The target is the transposon-transfer assisting protein from Clostridia.

Target sequence: MDKKFTVEESNLICIFAGESRTEVIKDISRALKHLEEDALIELSGKVLEKLNGMSDEEFARIDLTAAE

Starting minibinder sequence: SLSRIIQRKMVIALGLFRAFQRALEAGEEERVAEIIAAFDETKEELLALGDVVEGEGDDVLEEIFDFGQRFFDVNRRRYERELQ

Every structure and every effect on binding described here is a computational prediction, not a measurement.

The first design makes the substitution V11W in the starting binder, which serves as the initial baseline. Predicted affinity decreases. V11, on binder helix 1, lies against target E37, A39 and L40, whereas with tryptophan there the complex cannot be modelled with confidence. A likely explanation is that the space suits a small branched side chain and cannot hold an indole ring. Valine is retained.

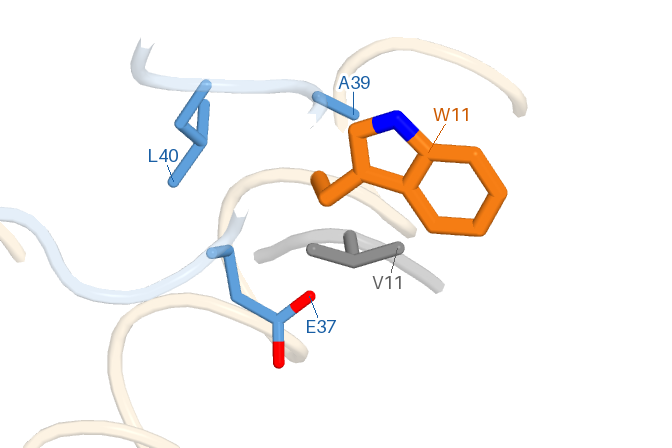
V11W beside target E37, A39 and L40, with the old side chain in gray, the new one in orange and target residues in blue. Here and below, any dashes link polar atoms that lie close in one sampled model; the text counts only contacts that most of the models share.

With V60Q, on binder helix 3, predicted binding is essentially unchanged. Valine rests against target H34, and glutamine does the same. The contact apparently does not require a purely nonpolar partner, but the amide brings no evident benefit, so the baseline stands.

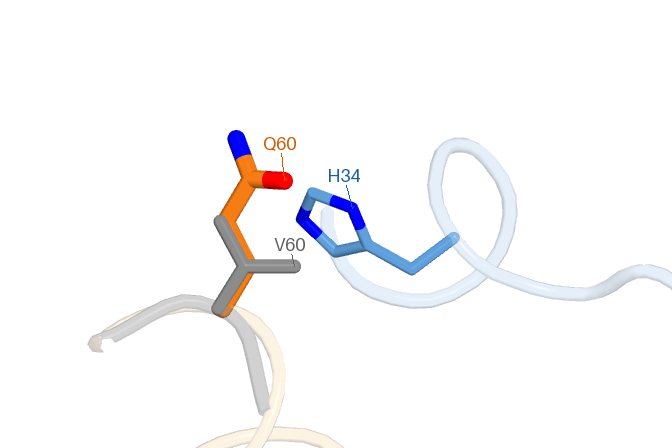
V60Q with target H34.

The next design combines T42V on binder helix 2 with Y79M on helix 3, and predicted affinity increases. Neither position makes a steady contact with the target before or after. Elsewhere, binder E63 now packs against target R30, and binder R81 gains a hydrogen bond to the backbone of target T65. The substitutions may act indirectly, through the packing of the binder's own helices, though their contributions cannot be separated. Both enter the baseline.

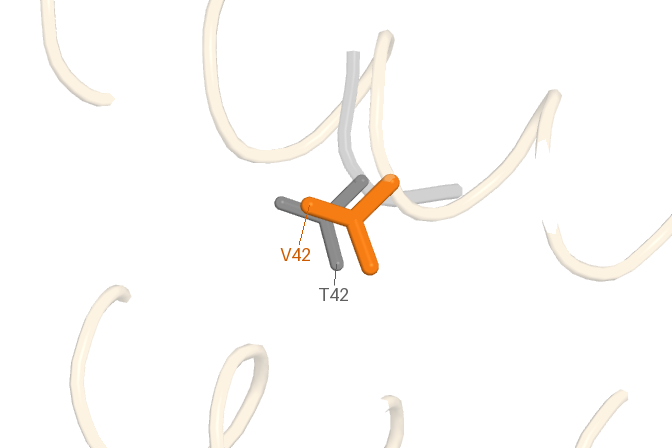
T42V, with no target residue near enough to be drawn.

E29P, in binder helix 2, has no appreciable effect on predicted binding. Neither glutamate nor proline engages the target here. Proline often disrupts a helix because it lacks a backbone NH, but it tends to be tolerated in the first turn, which may be the case at this position. It is not carried forward.

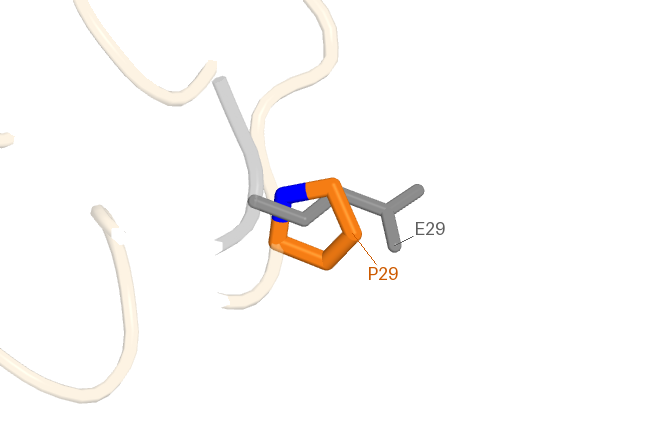
E29P, shown without target residues because none lies close by.

Predicted binding is improved by Q21R, on binder helix 1. Glutamine only grazes target V7, while arginine packs against it and donates a hydrogen bond to the backbone of target E68. Binder F17 also gains contact with target E8, although the bond from binder R81 to target T65 is lost. Arginine plausibly helps because its long stem can cover a nonpolar side chain while its charged tip reaches a backbone oxygen. R21 joins the baseline.

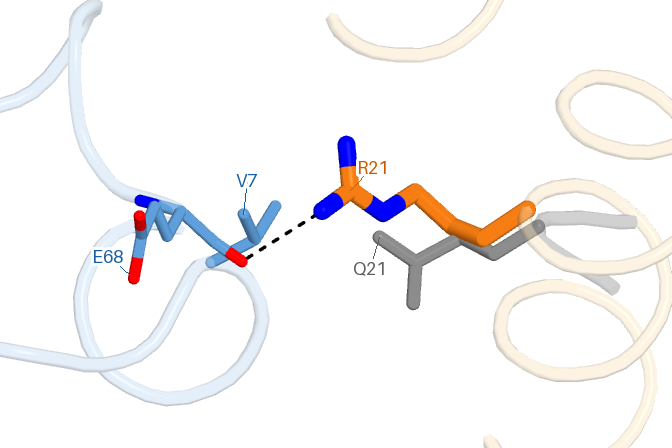
Q21R with target V7 and E68.

E25A on binder helix 1 and R78Q on helix 3 together raise predicted affinity. Position 25 has no lasting target contact in either form. R78 packs against target V7, N11 and T65, and forms hydrogen bonds to N11 and to the backbone of L64 and T65. Q78 keeps only the packing against V7 and N11, while binder L14 gains contact with target L43. The loss of hydrogen bonds makes the result hard to explain from contacts alone. Alanine may stabilize its helix, or glutamine may fit more easily, but neither is tested separately. The pair is adopted.

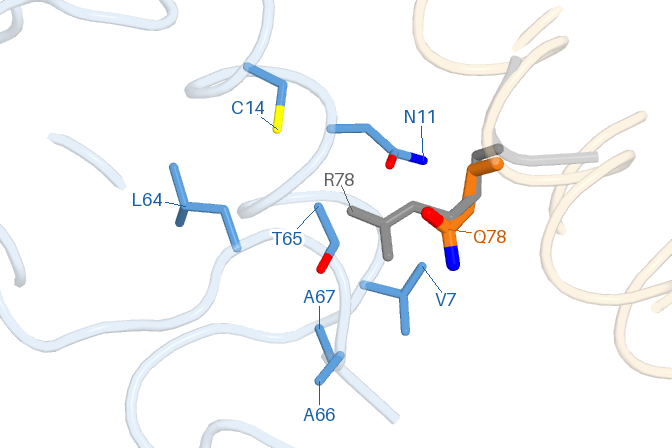
R78Q with target V7, N11, C14, L64, T65, A66 and A67.

When R21K is combined with R70Y, predicted affinity decreases sharply. In the baseline, binder R21 lies against target V7, and R70, on helix 3, against target I15. The new design yields no reliable bound arrangement. Lysine keeps the charge but lacks arginine's broad guanidinium group, and tyrosine replaces a flexible chain with a rigid ring. Either change could be responsible, and both arginines stay.

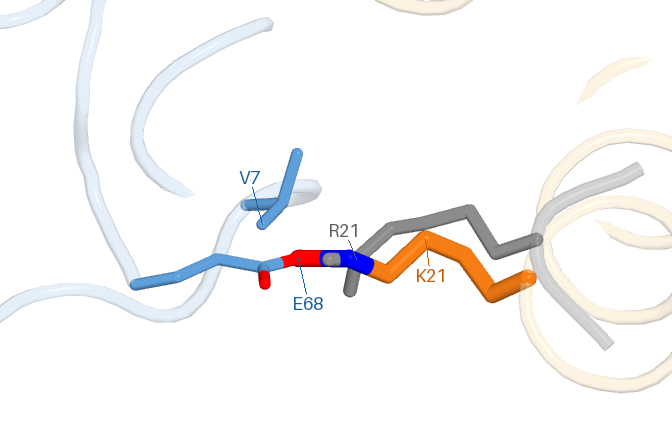
R21K with target V7 and E68.

The pair V74W and R81Q, both on binder helix 3, greatly reduces predicted binding. V74 normally nestles against target N11, C14 and I15, and R81 touches target T65. After substitution, the binder's placement on the target is too uncertain to assign contacts. Crowding by tryptophan against the target helix is a reasonable suspicion, although R81Q may contribute. The baseline is kept.

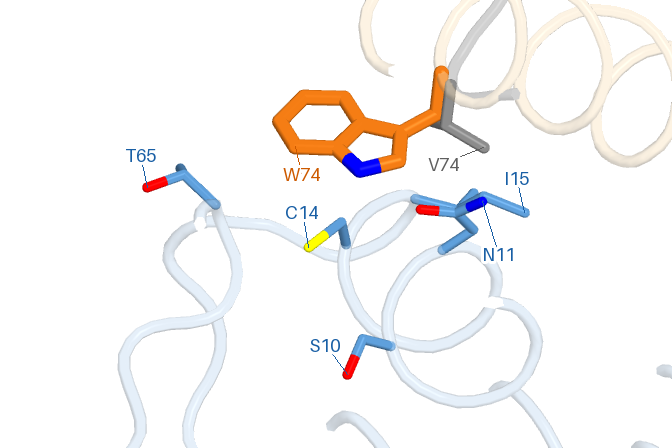
V74W with target S10, N11, C14, I15 and T65.

E62A leaves predicted affinity about where it was. Although this position is on binder helix 3, neither side chain makes steady contact with the target, so removing the carboxylate alters no direct interaction. The baseline keeps E62.

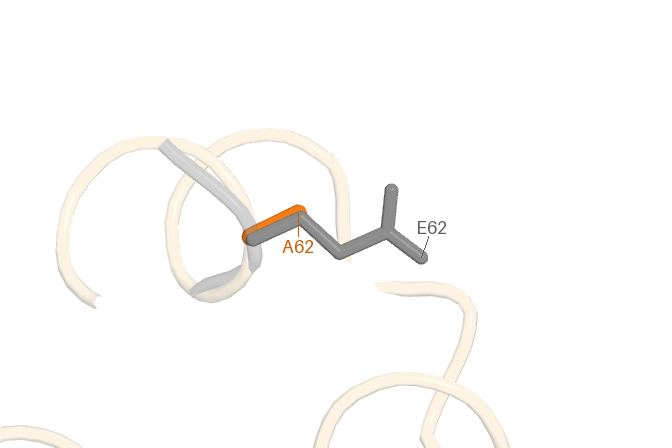
E62A, with no target residue within drawing distance.

The charge reversal R4E, on binder helix 1, makes little difference to predicted binding. R4 packs against target E36 and forms a salt bridge with it, whereas E4 puts a negative charge near that same glutamate. Repulsion might be expected to matter, but water and flexible side chains can soften it at the edge of an interface. Arginine remains.

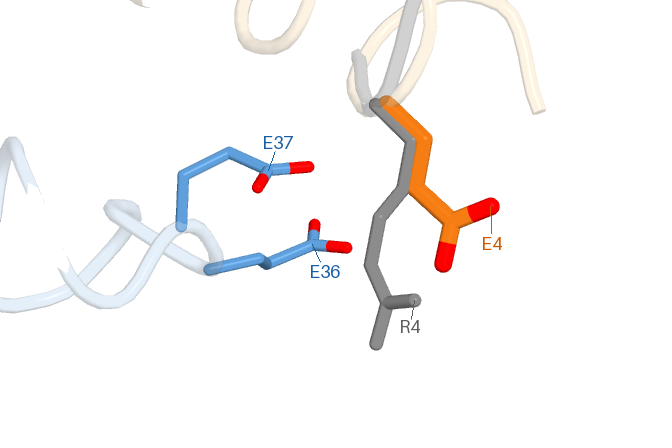
R4E with target E36 and E37.

Predicted binding is reduced by L14Y, on binder helix 1. Leucine contacts target E8 and L43. Tyrosine keeps these contacts and also reaches target A39, but the salt bridge between binder R18 and target E8 disappears. The larger ring may disturb its neighbors at a cost that its extra contact does not repay. Leucine is retained.

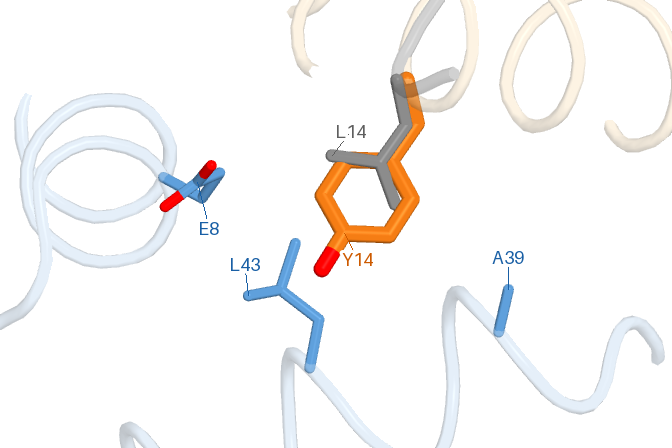
L14Y with target E8, A39 and L43.

With I12E, also on binder helix 1, predicted affinity increases substantially. Neither isoleucine nor glutamate makes steady contact with the target, so the contacts do not explain the gain. One possibility is that a charged residue suits this part of the binder better than a hydrophobic one and favors the helix arrangement used for binding. This design becomes the baseline.

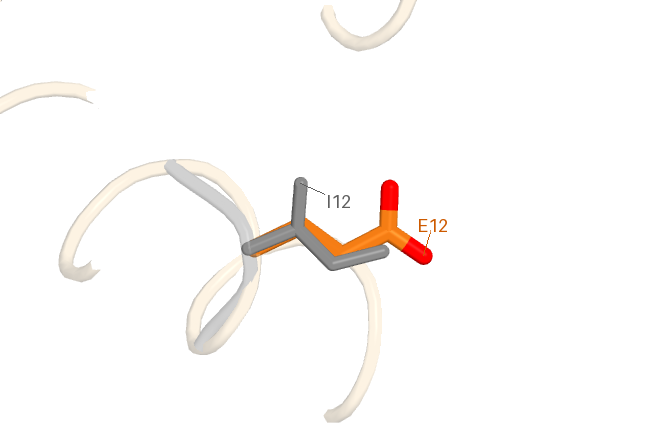
I12E, with no target residue close enough to appear.

V74H and Q78L, made together on binder helix 3, cause a large decrease in predicted affinity. H74 still contacts target C14 and I15 but loses valine's contact with N11. L78 only brushes target N11 and no longer reaches V7. The disturbance extends to helix 1: binder F17 shifts from target E8 to N11, binder R18 stops packing against E8, and binder S3 loses a hydrogen bond to target E36. As with V74W, a ring at position 74 accompanies a large loss, which suggests limited room, but in each case a second substitution could share the blame. Neither change is kept.

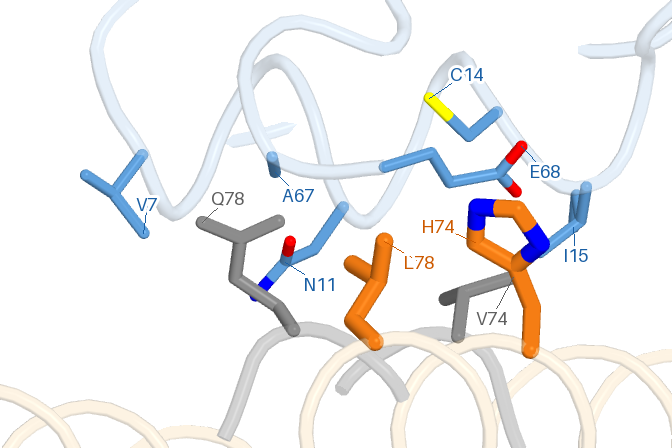
V74H and Q78L with target V7, N11, C14, I15, A67 and E68.

For V60I with R81E, both on binder helix 3, predicted binding is about the same as for the baseline. Isoleucine preserves the contact with target H34. Glutamate gives up R81's packing against target A66 and its hydrogen bond to that residue's backbone, and binder E63 no longer packs against target R30. Unless the substitutions offset each other, the contact with this target loop contributes little. The baseline is unaltered.

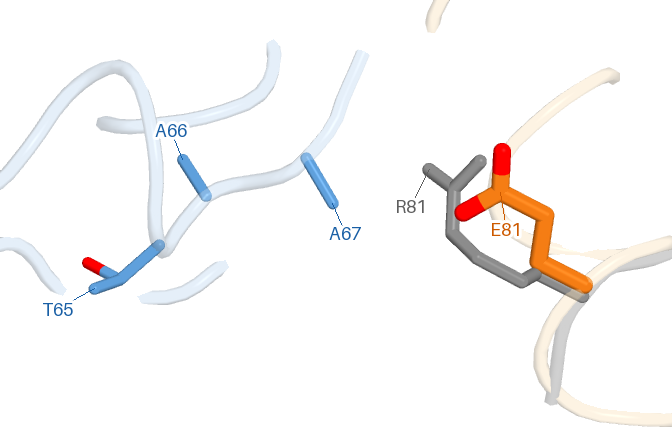
R81E with target T65, A66 and A67.

F67M, on binder helix 3, produces no clear change in predicted affinity. Phenylalanine sits against target L12, I15, F16 and A31, while methionine makes only light contact with I15, A31 and L35. Binder E63 loses its packing against target R30, but binder R70 gains a hydrogen bond to the backbone of target I15, and binder R81 meets target T65. These gains may compensate for looser hydrophobic packing. F67 stays.

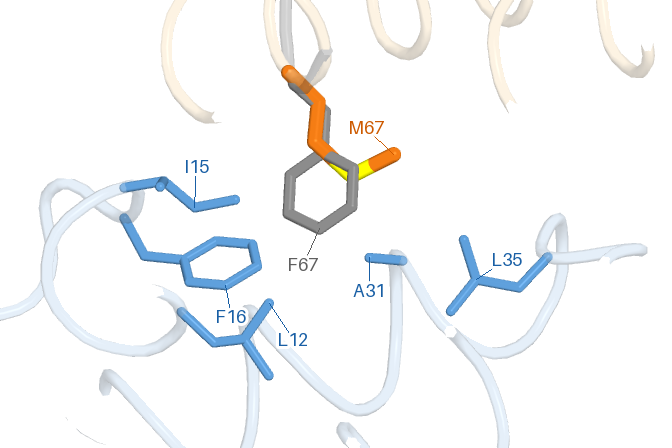
F67M with target L12, I15, F16, A31 and L35.

Predicted binding holds steady with R4K. In the current baseline, binder R4 forms a salt bridge with target E37. Lysine preserves it and packs against target E36 and E37, while binder L14 loses contact with target L43. Either basic residue appears to suit this acidic loop, and the substitution is not adopted.

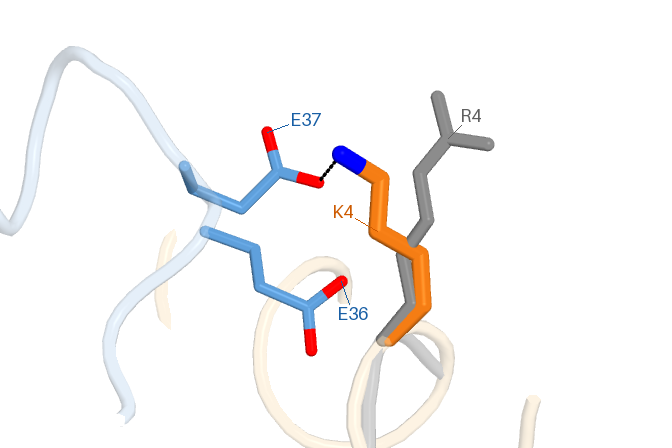
R4K with target E36 and E37.

Shortening the side chain with E63D, on binder helix 3, leaves predicted affinity effectively unchanged. Glutamate packs against target R30 and forms a salt bridge with it, whereas aspartate makes no steady target contact. The ion pair therefore seems to contribute little, perhaps because water competes for both charges. E63 is kept.

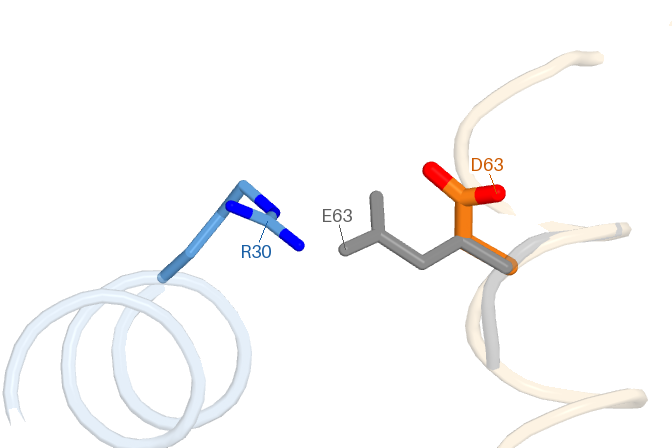
E63D with target R30.

R4E is now tested on the baseline containing E12, and predicted binding is again about the same. The salt bridge to target E37 gives way to a like-charge approach to target E36, and binder Q7 stops packing against E37. Together with R4K, this suggests that charge at position 4 matters little. The baseline stands.

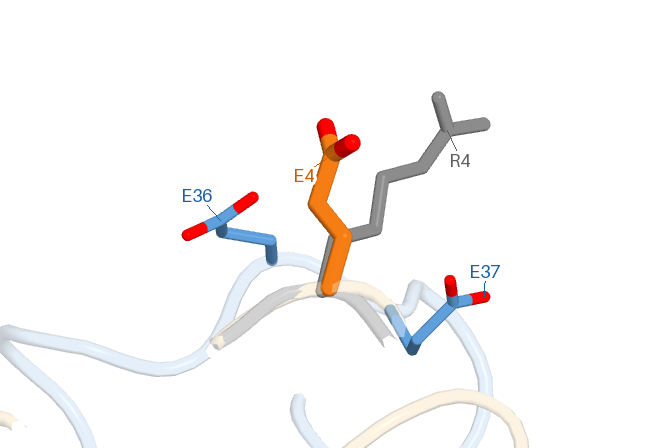
R4E with target E36 and E37.

The best design overall is the one obtained with I12E, which also carries Q21R, E25A, T42V, R78Q and Y79M. Its predicted affinity is far higher than that of the starting binder, and its interface is modelled with confidence.

Final sequence: SLSRIIQRKMVEALGLFRAFRRALAAGEEERVAEIIAAFDEVKEELLALGDVVEGEGDDVLEEIFDFGQRFFDVNRRQMERELQ

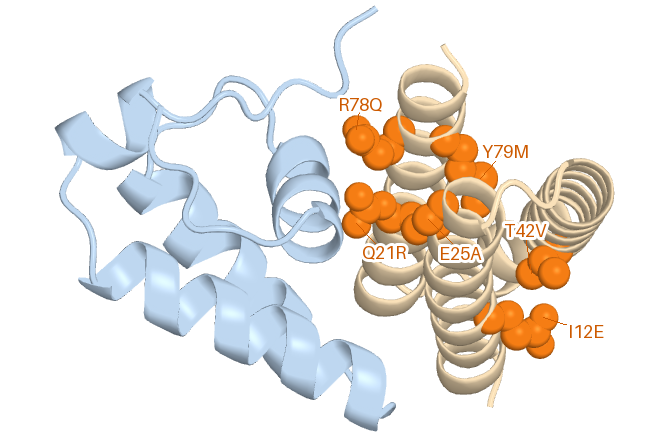
The final complex, with the target in pale blue, the binder in pale orange and side chains that differ from the start as orange spheres.

Against this target, the predictions favor an interface carried by binder helices 1 and 3. On helix 1, they favor compact aliphatic residues at positions 11 and 14, facing target L40 and L43, and arginine at 21, against target V7. Binder Q7 hydrogen bonds to the backbone of target H34, E36 and E37, and binder R8 and R18 pair with target E37 and E8, although these positions are not varied. On helix 3, binder F67, R70, F71 and V74 surround target I15, with methionine tolerated at 67, while binder N75 and Q78 meet target N11.

The predictions disfavor tryptophan at binder position 11 and tyrosine at 14 and, less certainly, rings at 74 and the combination of K21 with Y70. Positions 4, 60, 63 and 81 appear permissive, so their contacts deserve lower priority. Residues outside the interface also merit attention, since glutamate at 12 and the pairing of V42 with M79 improve predicted binding without any steady contact with the target.